# Editing a minibinder against a SUKH-3 domain protein

The target is a SUKH-3 domain containing protein from Actinomycetes. Its binding site spans helices, strands and loops, and mixes glutamates and basic residues with nonpolar and aromatic side chains.

Target sequence: MAEAGPWKRAAEALKKRKKTEEAETRFTTEVERVLRLSGWSPGRRTDIAVWKEQLSGFSWHPAAERFLTEFGGVSVDVSGPGVDVAREPFTIDPELAVGEEEAFEELSERFGRRFFPLGEIGQGEFFLALDEDGVLYLLAAWAFRLGPVEQGLENLVTGVKAVKLSLPE

Starting minibinder, 66 residues: MDLERVLRAAAMFKKPRRFFFALGSIWREAGREFDPEELREALREAVAEKGLDPDDFDDFLERAAR

Co-folded model of the target and the binder:
């Protein structure tokens, strides 16, 4: 029996199954624990119809719809030293940005992105926002990049410093 | 940094607390590029222009430094 026959197929099947399990491990153990304690679980779906109406003055995009469907309403209560900065509580509630449509439009134009509000961190020190490519940001007078959803949530929960964006031009 | 551009962005925040947080971010980020006295006066002028009390911003900065 050739080694490339049944043994190779079995070894490839085991590697594929292990790779699938690693792909399903979306967050590190600690971040997943924190998110689950905060009300998130794999496959979570939330009705966003009320937010679609409340936030009609903002530039909705499919990435924001997907994010809020999964994470909307989650409040994460972390504190203490982080990797780079102190960990701060944050809340996924885009309603907190109602009334700030012009500020979001200005920041979006300035940085060349379609920022959509997701909530706040630091008791309102920063808005949390998502661009059309599914990248997370902290917004105030500047924009600070956290990264794509999984990386950005890891960075928020563990206290990794966001990267200040340069102004275009 | 283009201070005028970031102050205009901060001024678009309608809620006073959000505006003060945005100014605090400018204070921390730009404080290495500008004379502190001149920067503080520019921020206080932005507060006054919005119809808010610049002394409330001073109090906000003091509390944030704790």

Every structure and every effect on binding described here comes from computation, not experiment. Each step edits the current lead, the best binder so far, and is compared with it.

## Step 1

Problem: After alanine 9 to isoleucine, how well does the binder bind?

Solution: Far better, by prediction. In the binder's first helix, Ala9 only grazes target Arg110 and Ala141. Ile9 rests against both and reaches target Glu106 and Leu107, so the larger nonpolar side chain probably fills an underused space. This becomes the current lead.

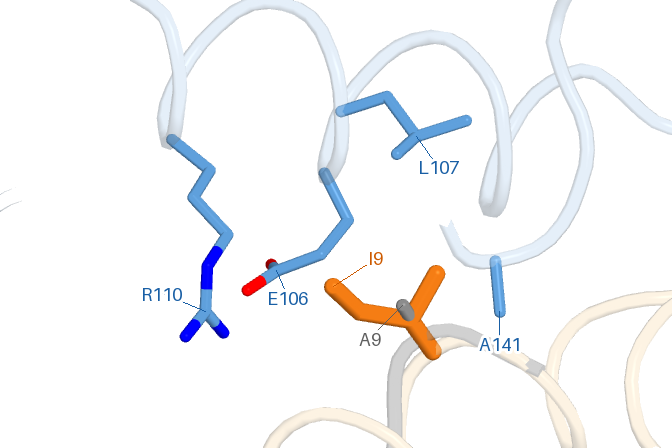
Alanine 9 (gray) to isoleucine (orange), with target Glu106, Leu107, Arg110 and Ala141 in blue. Dashes in these pictures mark polar contacts in a single prediction; the text follows the consensus of the predictions, so the two can differ.

## Step 2

Problem: Suppose isoleucine 9 to leucine and lysine 14 to proline are present. Is the binder poorer?

Solution: Yes, it is predicted to be far poorer, and the lead stands. No reliable bound arrangement emerges. Binder Lys14, in a loop, normally forms a backbone hydrogen bond to target Glu100 and a salt bridge with Glu102. Proline lacks both an amide hydrogen and a charge, though either edit could be responsible.

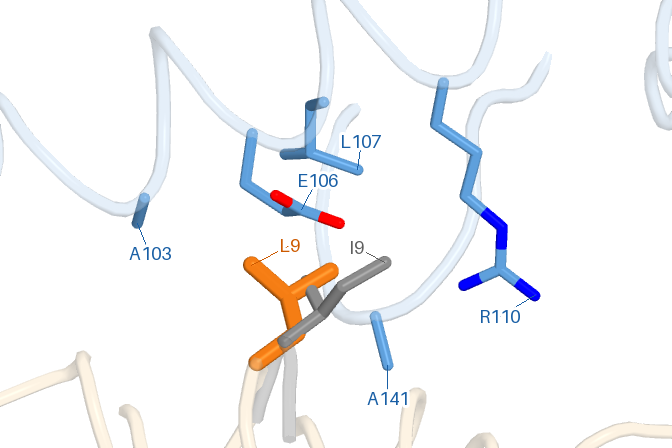
Isoleucine 9 to leucine, with target Glu106, Leu107, Arg110 and Ala141.

## Step 3

Problem: The claim is that phenylalanine 21 to asparagine with serine 25 to asparagine beats the current lead. Agree or disagree?

Solution: Agree; predicted binding improves greatly. In the binder's second helix, Phe21 simply leans on target Gly124 and Glu125, whereas Asn21 hydrogen-bonds to the Gly124 backbone. Binder Ser25 hardly reaches the target, but Asn25 meets target Ala140 and Phe144 and bonds to the backbone of Ala141 and Trp142. Side-chain amides plausibly suit this exposed backbone. The edits share the credit and are carried forward.

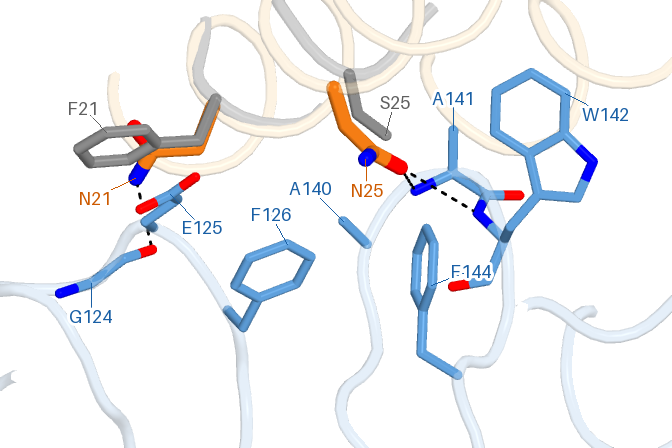
Phenylalanine 21 and serine 25 to asparagine, with target Gly124, Glu125, Ala141 and Trp142.

## Step 4

Problem: Is binding up, down or flat after methionine 1 to proline, methionine 12 to lysine and lysine 14 to alanine?

Solution: Up, in the prediction. Binder position 1 lets go of target Trp142. Binder Lys12 keeps methionine's contacts with target Ala103 and Glu106, but not Glu102. Binder Ala14 loses the salt bridge to target Glu102 yet keeps the backbone bond to Glu100, while binder Val6 gains target Ala141. These contacts do not clearly explain the gain. All three edits join the lead.

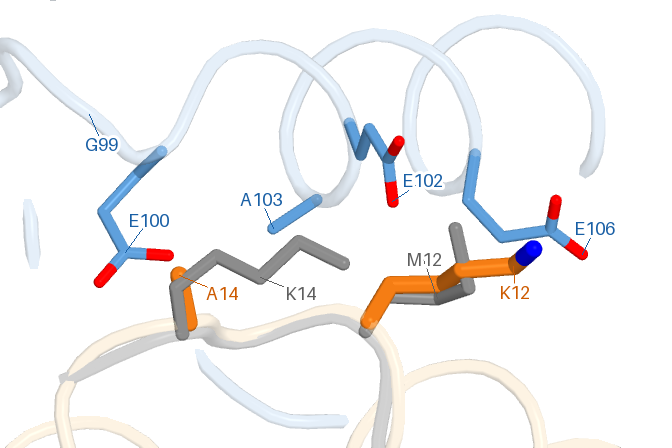
Methionine 12 to lysine and lysine 14 to alanine, with target Glu100, Glu102 and Glu106.

## Step 5

Problem: After alanine 14 to valine and arginine 17 to glutamate, how well does the binder bind?

Solution: Probably about as well as before, by computation, so neither edit is kept. Binder Val14 preserves the backbone bond to target Glu100. Binder Glu17 loses arginine's hydrogen bond to the target Gln123 backbone, apparently at little cost.

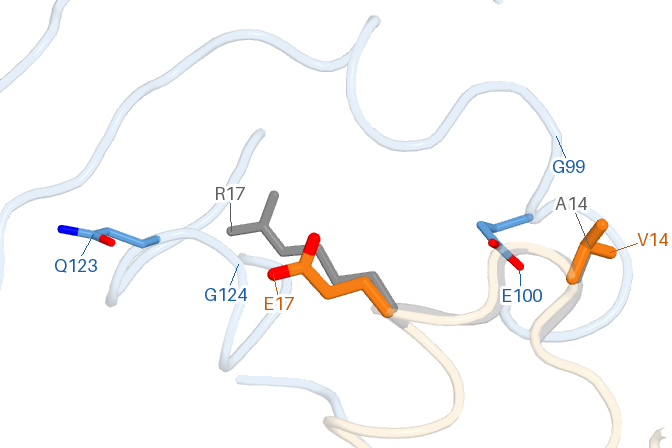
Alanine 14 to valine and arginine 17 to glutamate, with target Glu100 and Gln123.

## Step 6

Problem: Would phenylalanine 13 to glutamate make a poorer binder?

Solution: Yes, a much poorer one is predicted, and the edit is dropped. From the binder's loop, Phe13 nestles among target Glu100, Ala103, Phe127 and Ala140. The variant cannot be placed on the target with confidence. A carboxylate probably suits neither the nonpolar surroundings nor the neighboring acid.

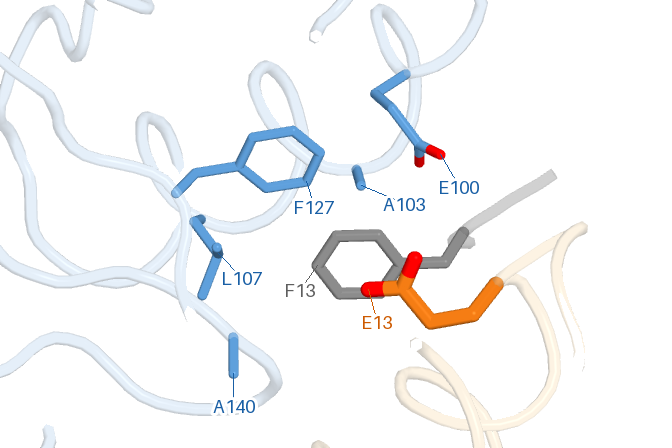
Phenylalanine 13 to glutamate, with target Glu100, Ala103, Phe127 and Ala140.

## Step 7

Problem: The claim is that lysine 12 to serine improves on the current lead. Agree or disagree?

Solution: Disagree; predicted binding is about equal, and lysine stays. Binder Ser12 still touches target Ala103 and Glu106 and adds Glu102, suggesting that a positive charge is unnecessary here.

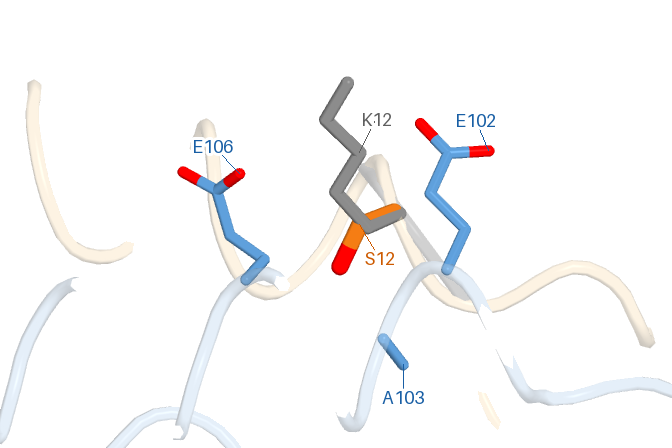
Lysine 12 to serine, with target Glu102, Ala103 and Glu106.

## Step 8

Problem: Up, down or flat: binding after arginine 8 to glutamate?

Solution: Flat, as computed, leaving the lead unchanged. Binder Arg8 has no lasting partner on the target, while Glu8 forms a salt bridge with target Arg110. Competition from water may leave that pairing worth little.

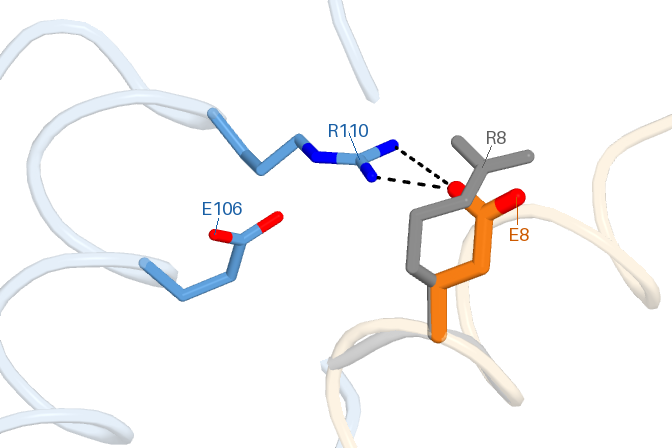
Arginine 8 to glutamate, with target Glu106 and Arg110.

## Step 9

Problem: How well does the binder bind after phenylalanine 13 to glutamine?

Solution: It is expected to bind less well, so phenylalanine stays. Binder Gln13 touches target Ala103 and hydrogen-bonds to the Ala140 backbone, but gives up the ring's contacts with target Glu100 and Phe127. The new bond seemingly cannot repay the lost packing.

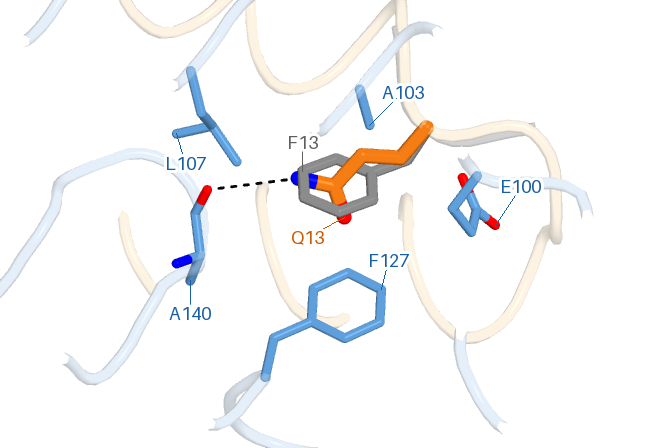
Phenylalanine 13 to glutamine, with target Glu100, Ala103, Phe127 and Ala140.

## Step 10

Problem: Suppose arginine 5 to alanine, alanine 14 to proline and asparagine 25 to serine are present. Is the binder poorer?

Solution: Yes, far poorer in the prediction, and none is kept. Binder Ala5 loses arginine's hold on target Leu167 and Pro168. Binder Pro14 and Lys15 make no backbone bonds to target Glu100, and binder Ser25 lacks asparagine's bonds to target Ala141 and Trp142. Any of these losses could contribute.

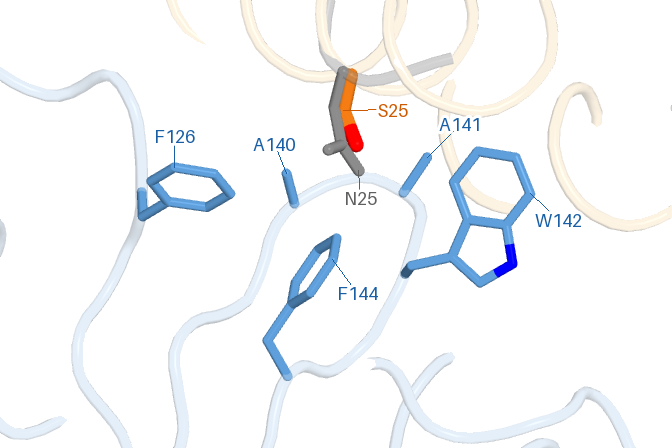
Asparagine 25 to serine, with target Ala140, Ala141, Trp142 and Phe144.

## Step 11

Problem: The claim is that aspartate 2 to asparagine, lysine 15 to glutamate and arginine 28 to threonine together improve binding. Agree or disagree?

Solution: Disagree; computed binding is similar, and the lead holds. Binder Asn2 loosens the contact with target Leu167, and binder Thr28 loses the salt bridge to target Glu125. Binder Glu15 brings a like charge near target Glu100 but retains its backbone bond there, which may matter more.

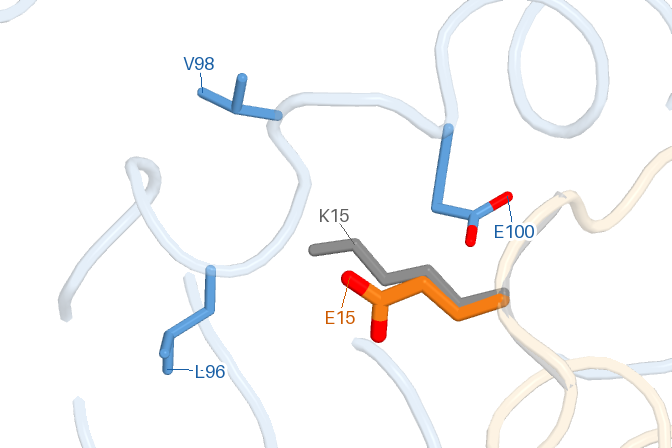
Lysine 15 to glutamate, with target Leu96, Val98 and Glu100.

## Step 12

Problem: Is binding up, down or flat after aspartate 2 to glutamate and arginine 8 to isoleucine?

Solution: The prediction is flat, so both are set aside. Binder Glu2 stays against target Leu167 and adds packing and a hydrogen bond with Trp142, while binder Ile8 merely brushes the target. The extra contacts bring no evident benefit.

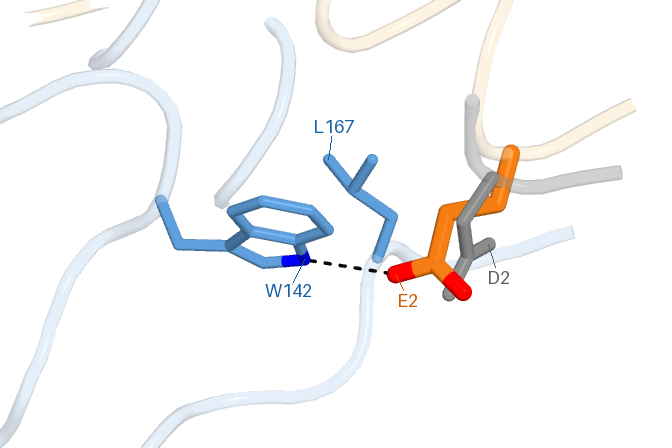
Aspartate 2 to glutamate, with target Trp142 and Leu167.

## Step 13

Problem: After valine 6 to leucine, arginine 8 to glutamate and isoleucine 9 to leucine, how well does the binder bind?

Solution: About as well as before, by prediction; the lead is unchanged. Binder Leu6 keeps target Trp142 but loses Ala141, and binder Glu8 only skims target Arg110. Binder Leu9 meets the same target residues as isoleucine, making proline the likelier cause of the drop in step 2.

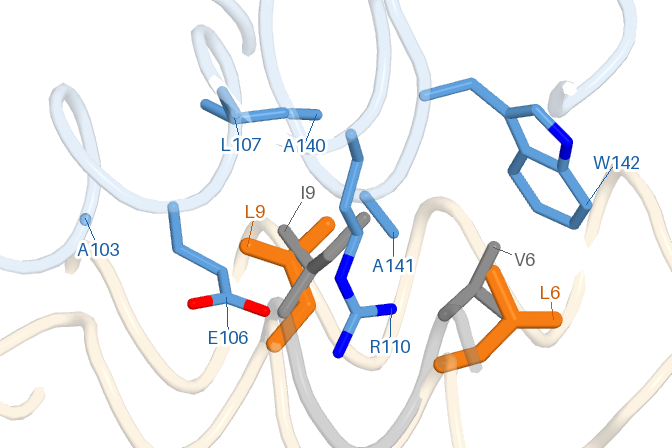
Isoleucine 9 and valine 6 to leucine, with target Leu107, Arg110, Ala141 and Trp142.

## Step 14

Problem: Would arginine 17 to tyrosine make a poorer binder?

Solution: No, it is predicted to be about as good, though it is not adopted. Binder Tyr17 loses the bond to target Gln123 and finds no stable replacement. As in step 5, that bond looks dispensable.

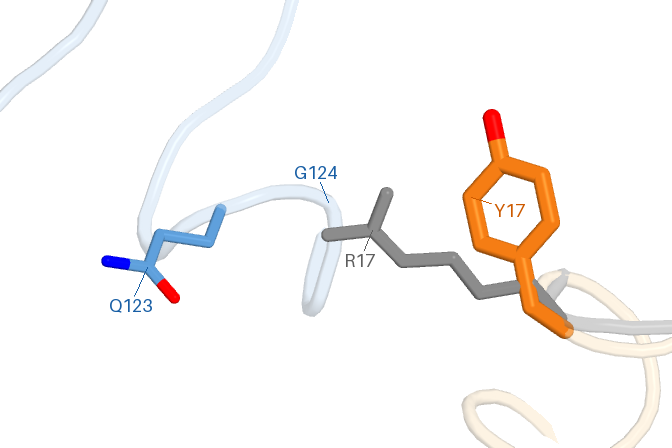
Arginine 17 to tyrosine, with target Gln123 and Gly124.

## Step 15

Problem: The claim is that phenylalanine 13 to leucine beats the current lead. Agree or disagree?

Solution: Disagree; predicted binding is far worse, and phenylalanine remains. Binder Leu13 still contacts target Glu100, Ala103 and Phe127 but misses Ala140. Since glutamine reaches that alanine and costs less, shape and reach probably matter beyond hydrophobicity alone.

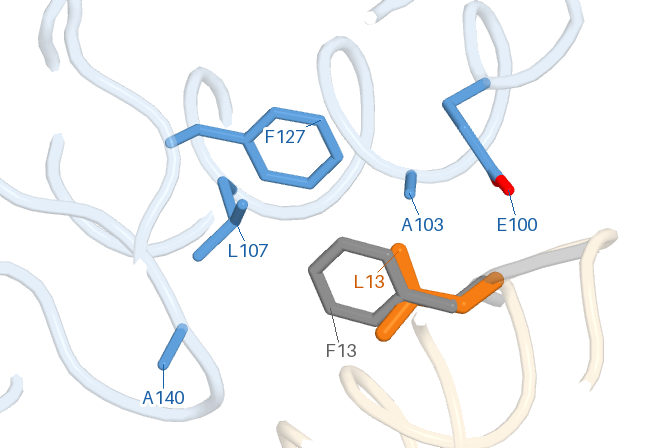
Phenylalanine 13 to leucine, with target Glu100, Ala103, Phe127 and Ala140.

## Step 16

Problem: Up, down or flat: binding after arginine 5 to methionine, lysine 12 to leucine and alanine 14 to methionine?

Solution: Down, as computed, so none is retained. Binder Met5 and Leu12 add packing, and Met14 keeps its backbone bond. However, hydrogen bonds disappear from binder positions 5, 18 and 25 to the backbone of target Pro168, Gly124 and Trp142, respectively. That trade may explain the decline, but no single edit can be blamed.

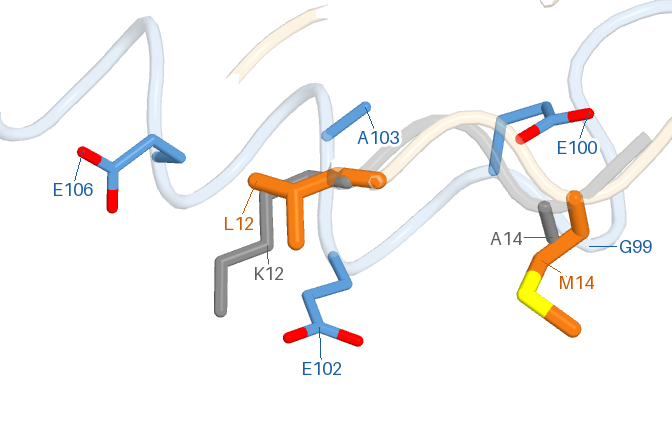
Lysine 12 to leucine and alanine 14 to methionine, with target Glu100, Glu102 and Glu106.

## The final design

The best design comes from step 4 and is predicted to bind far better than the start, with a confidently modelled interface. Its new residues are Pro1, Ile9, Lys12, Ala14, Asn21 and Asn25.

Final sequence: PDLERVLRIAAKFAKPRRFFNALGNIWREAGREFDPEELREALREAVAEKGLDPDDFDDFLERAAR

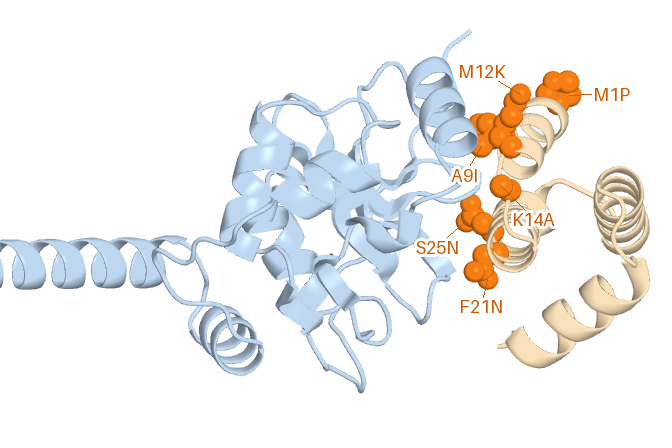
The final complex, with the target pale blue, the binder pale orange and the changed side chains as orange spheres.

## What this target wants

The predictions favor phenylalanine at binder position 13, against target Ala103, Phe127 and Ala140. At binder position 9 they favor a bulky aliphatic side chain reaching target Leu107: isoleucine, or probably leucine. They also favor asparagines at binder positions 21 and 25, introduced as a pair, which hydrogen-bond to the target's backbone. Binder Arg18 bonds to the backbone too and pairs with target Glu120, but its importance is untested.

Binder positions 2, 8, 12, 15, 17 and 28 appear more tolerant, and gaining or losing their salt bridges changes little in the predictions. The changes to avoid are glutamate, glutamine or leucine at binder position 13, trading hydrogen bonds with the target's backbone for extra packing, and probably proline at binder position 14, where the loop's backbone holds target Glu100.